# Side-chain replacements in a nanobody directed at a CBS domain-containing protein

The target is a CBS domain-containing protein from Pseudomonadota.

Target sequence: MHRINEIMSRDVVHVAPSDSIRHAAELMARFDVGALPVCRDIRLIGMITDRDIAVRAVSAGKTPDTKVHEVASGPIEWCFDDDQIDDVQTFMADAQLRRMPVVDHDKRLVGMLSIGDLATRTDGPSRDEVANTLESVSQPRRS

Starting nanobody, numbered sequentially along the chain: EVQLVESGGGLVQAGGSLRLSCVASGIIVSSRVMAWYRQPPGNERDWVATISYWTTKYADSVKGRFTVSRDNAKNTLYLQMNSLEPEDTATYYCWDLNNDIWGQGTLVTVSS

A model of the two together, with the target as the first chain:
Amino acid sequence: MHRINEIMSRDVVHVAPSDSIRHAAELMARFDVGALPVCRDIRLIGMITDRDIAVRAVSAGKTPDTKVHEVASGPIEWCFDDDQIDDVQTFMADAQLRRMPVVDHDKRLVGMLSIGDLATRTDGPSRDEVANTLESVSQPRRS
Amino acid sequence: EVQLVESGGGLVQAGGSLRLSCVASGIIVSSRVMAWYRQPPGNERDWVATISYWTTKYADSVKGRFTVSRDNAKNTLYLQMNSLEPEDTATYYCWDLNNDIWGQGTLVTVSS
């Protein structure tokens, strides 16, 4: 009821650091996502976003065969599957995050949390906080 | 270079207490998600405790007996272990989850 594993998406698509950014972009298109977790042996080591590809690869003249590890962001933010929903929701609003990887205590990727997952929650006291989070992450970024 | 060095292990009788230290260099402990793991003889590593951005969590087997804390001045993570049981016998490791760096471990033996 109050933990991330109760609302997270368990069907998680990820990439390896040795995968190409072409492969990452193909998965983003196929699954309609702007970010993918980067894992080594299912353990979370980073994230790659469509912005990373545009800004760090395409703008620098890198090819689609470029490896994910050359482009991916790190260090990254994550939450644990047993974290409290309210704590994570507050953090996402403050950090303006729309998606967050979810790990177990071995840092194995076990899920993905989106603002949509928070918004579909039916329990009462966090509804105002979800609305604030959606408002915050929906605003255009100034930088 | 990032290094984590555990110490404070040893032989202790059941019911006793022990405090483990993890001294860090190359990182600032207070800015990291840090954990303690243990590896009992002949077994896989088990999670013990994690200190995260907003809370500290413990495995059910140690909850109420073990406490994680930090000393920012000494850049050190601690594990206070009370009411020790023979099943707590293991090599204890600290782990920087942000950098995926492990210490070399310190052995704790709990005798009956």

All structures and binding effects described here are computed, not measured.

1. The replacement T50S removes a methyl group from a CDR2 threonine that lies against target F80 and hydrogen-bonds to target H105. The mutant is a far poorer predicted binder than the starting design, which remains the running best. No reliable complex emerges. Since serine keeps the hydroxyl, the methyl probably matters, either as packing or by orienting the hydrogen bond.

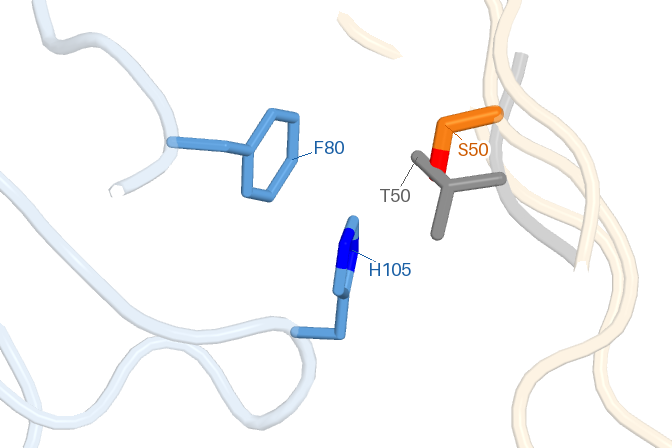
T50S beside target F80 and H105, with the old side chain gray, the new one orange and target residues blue. In every panel, a dashed line is a polar contact in that particular model; the text counts only contacts that most of the models share.

2. L97H alters a CDR3 leucine that rests on target W78 and F80 while its backbone hydrogen-bonds to target K107. The replacement is predicted to diminish binding sharply and is dropped. The nanobody has no dependable placement, perhaps because a flat, polar ring suits the aromatic pair less well than an aliphatic chain.

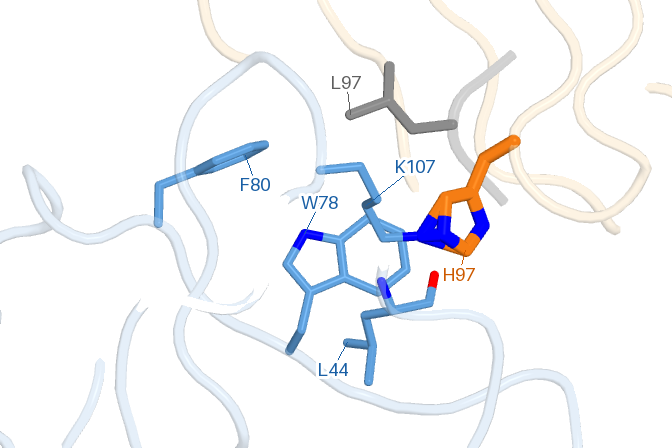
L97H with target L44, W78, F80 and K107.

3. V33A/L97I changes two residues, in CDR1 and CDR3, that both contact target W78 and F80. The result is a much poorer predicted binder, with no settled binding mode. Shortening one side chain and moving the branch of the other may loosen their shared packing, but the effects cannot be separated.

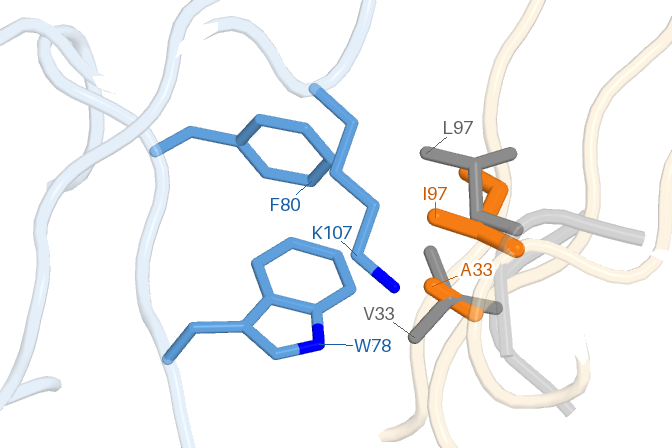
V33A/L97I near target W78, F80 and K107.

4. L97P/N98D replaces the same leucine and its CDR3 neighbor, which leans on target W78. Together they are predicted to diminish binding severely, leaving the complex undefined. Proline restricts the backbone and lacks an amide hydrogen, while aspartate brings charge beside an aromatic ring; either could be responsible.

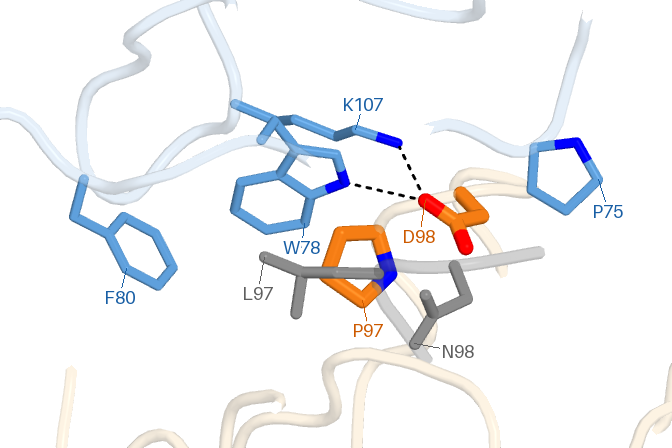
L97P/N98D with target P75, W78, F80 and K107.

5. N98E changes only the asparagine that touches target W78. This mutant is a far poorer predicted binder, and the starting design stays the running best. Its contacts cannot be assigned, but a longer, charged side chain is plausibly harder to accommodate against the indole.

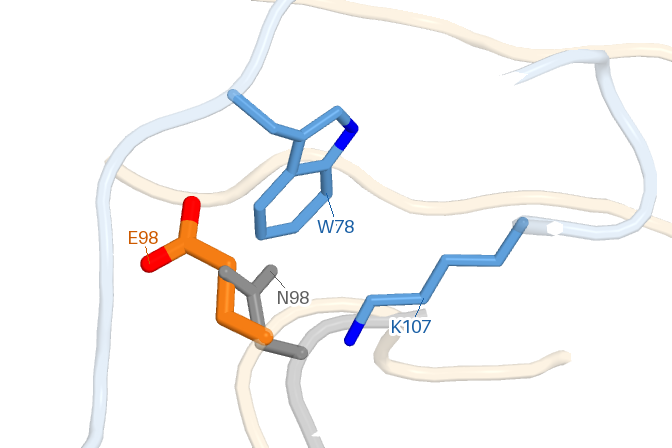
N98E beside target W78 and K107.

6. Y53F/K57Q/L97W/N98H combines changes at the two CDR3 contacts with two in CDR2. There Y53 grazes target E77, while K57 forms salt bridges with target D82 and D83 and lies against target H105. The set is predicted to diminish binding greatly. No trustworthy arrangement is found; bulkier CDR3 rings or lost charge pairing could contribute.

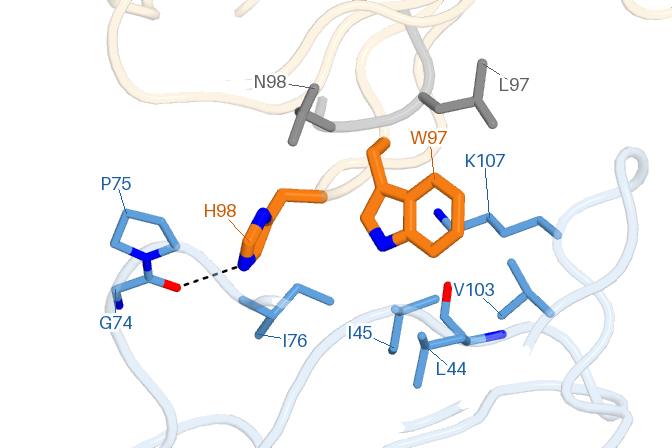
L97W/N98H with target L44, I45, G74, P75, I76, V103 and K107.

7. S52L enlarges a CDR2 serine that only brushes target F80. A much poorer predicted binder results, without a credible docking geometry. The light original contact explains little, though there may simply be no room for leucine.

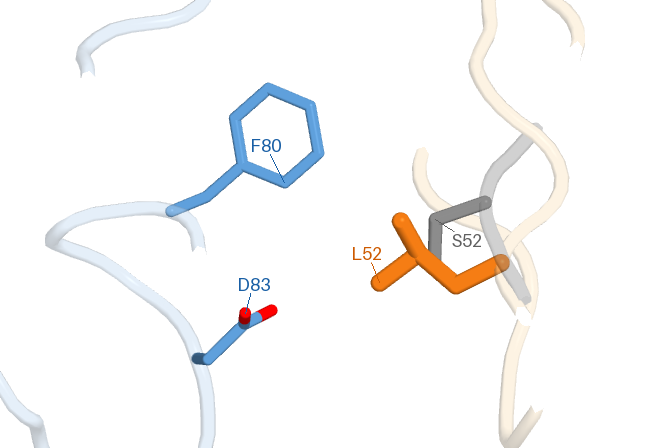
S52L near target F80 and D83.

8. V33L/L97Y adds bulk to both binder residues that share target W78 and F80. The pair is predicted to diminish binding steeply and is discarded. The interface cannot be modelled reliably, and crowding at either position is a possible cause.

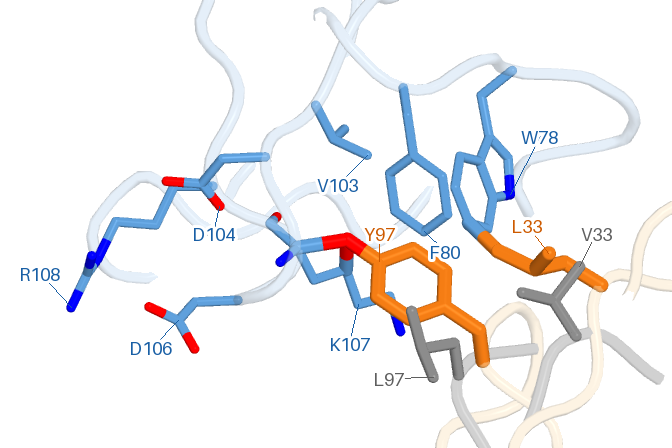
V33L/L97Y with target W78, F80, V103, D104, D106, K107 and R108.

9. L97V shortens the leucine lying on target W78 and F80. Compared with the starting design, the mutant is a far poorer predicted binder, and its position on the target is uncertain. Hydrophobicity alone seems insufficient: valine branches close to the backbone and may not reach both rings.

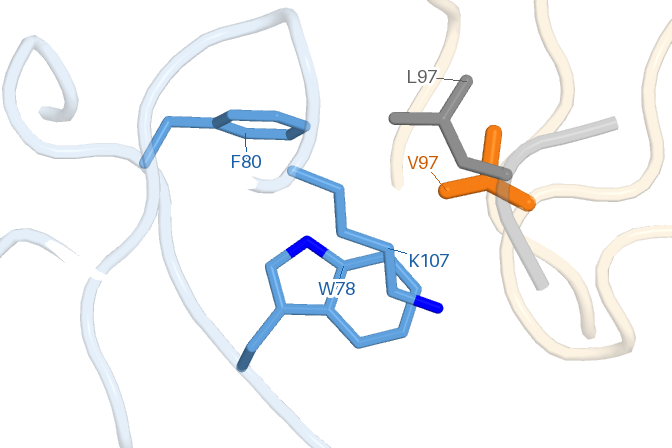
L97V beside target W78, F80 and K107.

10. Y53H/K57L replaces the tyrosine skimming target E77 and the lysine paired with target D82 and D83. This combination is predicted to diminish binding strongly and is not kept. No convincing complex forms. Leucine offers the two carboxylates no polar partner, a likely cost, although H53 may also contribute.

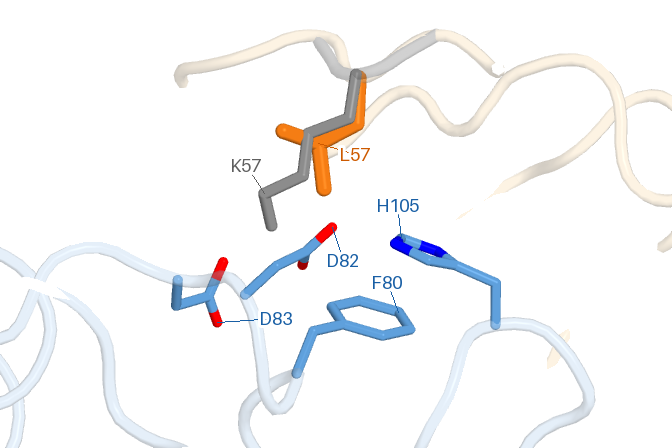
K57L laid onto the earlier design's pose, with target F80, D82, D83 and H105.

11. Y53L/L97M exchanges the tyrosine near target E77 and the leucine on target W78 and F80. The mutant is a better predicted binder and becomes the running best. Binder L53 makes no lasting contact, whereas M97 keeps both aromatic contacts and the backbone hydrogen bond, and adds packing against target K107. Methionine's flexible, unbranched chain may follow this surface more closely, but neither replacement is tested alone.

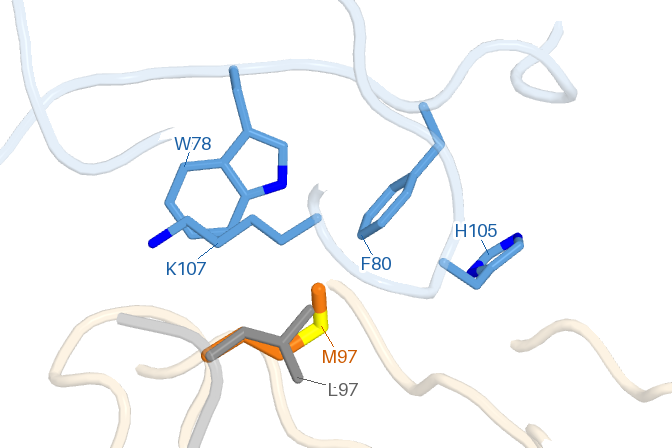
L97M with target W78, F80, H105 and K107.

12. T55Y/M97L enlarges a CDR2 threonine in glancing contact with target D83 and reverts the methionine that spans target W78, F80 and K107. These replacements are predicted to diminish binding drastically, so T55 and M97 stay. The bound arrangement is unresolved. Because the starting design accommodates L97, the bulky tyrosine is suspect, although losing methionine may add to the cost.

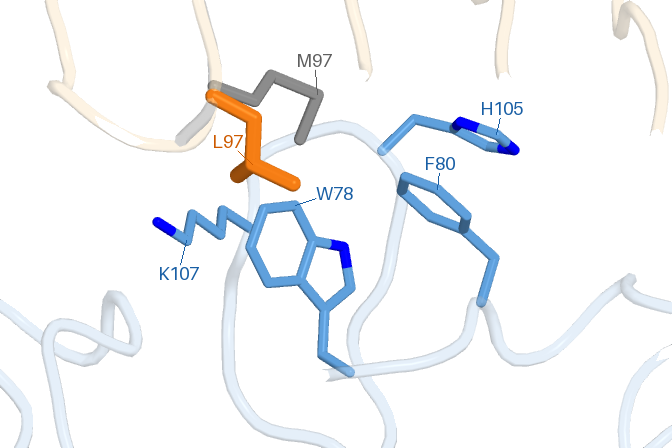
M97L laid onto the earlier design's pose, with target W78, F80, H105 and K107.

13. K57Y replaces the lysine that, in the running best, lies against target D82 and H105 and forms salt bridges with D82 and D83. Predicted binding is essentially unchanged, and lysine is retained. Tyrosine keeps the packing and hydrogen-bonds to target D83, suggesting that a neutral donor can stand in for the positive charge.

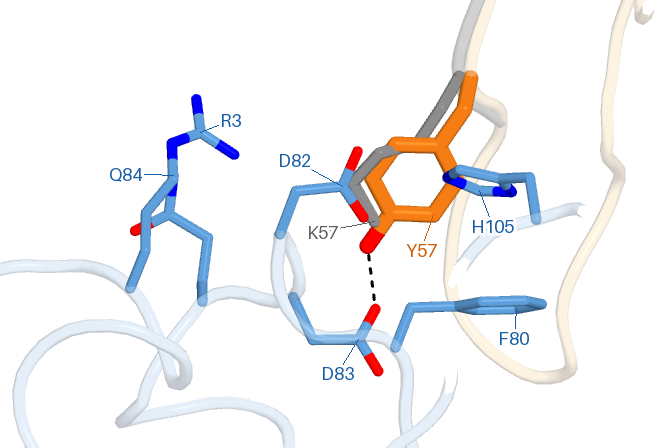
K57Y with target R3, F80, D82, D83, Q84 and H105.

14. N99D puts a negative charge at a CDR3 position with no persistent target contact. It is predicted to boost binding and joins the running best. The aspartate also makes no regular contact, so the interface does not explain the gain; an effect on loop shape or longer-range electrostatics is conjecture.

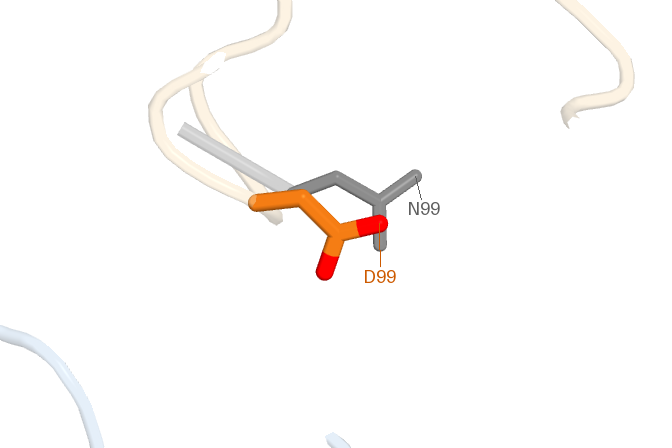
N99D, with no target residue close enough to draw.

15. V29I/M34L/W54L/K57Y alters two CDR1 residues that do not engage the target and two CDR2 residues that do. W54 contacts target C79, D83 and F91 and hydrogen-bonds to D83; K57 has its packing and salt bridges, plus a hydrogen bond to the backbone of target D82. The outcome is a better predicted binder, and all four replacements are carried forward. Binder I29 and L34 remain out of contact, and L54 merely grazes target D87. Y57 lies against target F80, D82 and H105 and hydrogen-bonds to D83. Its added aromatic contact may help, but K57Y alone makes little difference, so the gain seems to need at least one of the others.

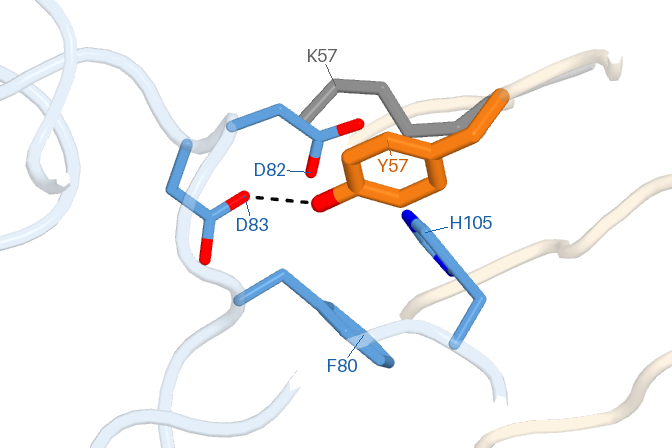
K57Y with target F80, D82, D83 and H105.

16. N98Y puts an aromatic ring in place of the asparagine on target W78. The mutant is a poorer predicted binder and is set aside. Tyrosine keeps that contact and also reaches target P75, so lost contacts do not account for the decline. Asparagine may better suit the shape of the loop.

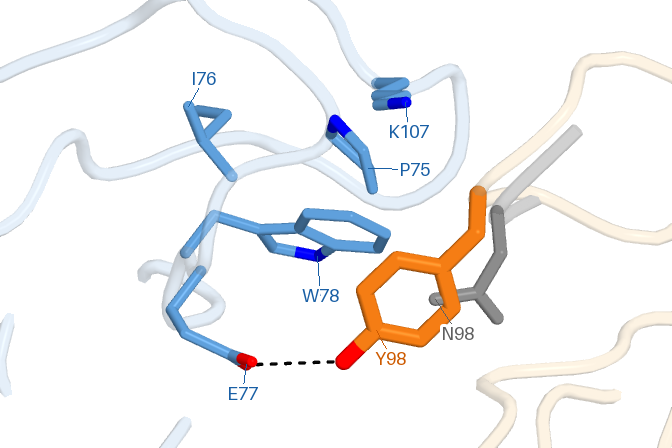
N98Y with target P75, I76, E77, W78 and K107.

17. S52A/N98L removes polar groups from the serine bordering target F80 and the asparagine against target W78. The pair is predicted to diminish binding greatly and is rejected. Binder A52 has no stable contact, and L98 leaves target W78 and only brushes target K107. Losing the tryptophan contact is a plausible cause, though the serine hydroxyl may matter too.

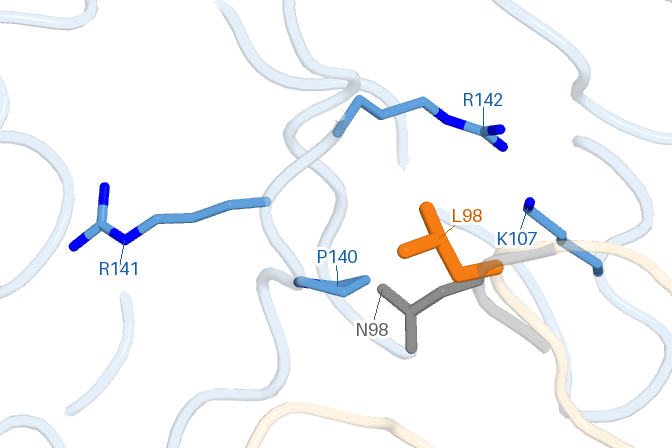
N98L with the old binder laid onto the new pose, beside target K107, P140, R141 and R142.

18. L53N puts a polar side chain at a CDR2 position that has no sustained target contact. Predicted binding stays about level, and the running best keeps leucine. Asparagine does not engage the target either, consistent with a position outside the working interface.

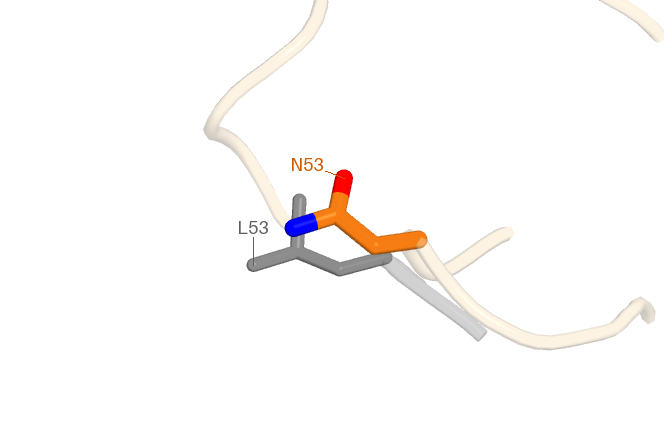
L53N, with no target residue close enough to draw.

The best design overall is mutant 15, a far better predicted binder than the starting nanobody, with a confidently modelled interface. It carries V29I/M34L/Y53L/W54L/K57Y/L97M/N99D.

Final sequence: EVQLVESGGGLVQAGGSLRLSCVASGIIISSRVLAWYRQPPGNERDWVATISLLTTYYADSVKGRFTVSRDNAKNTLYLQMNSLEPEDTATYYCWDMNDDIWGQGTLVTVSS

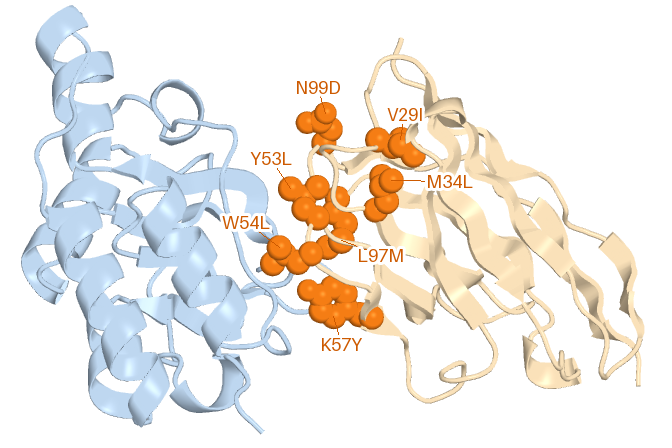
The whole final complex, with the target pale blue, the binder pale orange and side chains that differ from the start as orange spheres.

The predictions favor a binder fitted closely to two loop segments of the target, W78 to D83 and D104 to K107. Target W78 and F80 are best covered by moderately sized nonpolar side chains: valine at binder position 33 and methionine at 97, which also engages target K107. Asparagine is preferred at 98, against target W78, and threonine at 50, between target F80 and H105. Binder position 57 appears to need both packing and a polar partner for target D83, which lysine or tyrosine supplies. Binder Y37, W47 and W95 complete the interface around target H105 and D106, though none is varied.

Away from these contacts, the predictions favor aspartate at binder position 99, accept leucine or asparagine at 53, and do not require tryptophan at 54 in the final background. They argue against rings or beta-branched residues at 97, acidic, aromatic or aliphatic replacements at 98, trimming T50 and enlarging S52. Resizing V33, tyrosine at 55 and leucine at 57 also look unfavorable, but these, like several of the replacements at 97 and 98, are seen only in combination.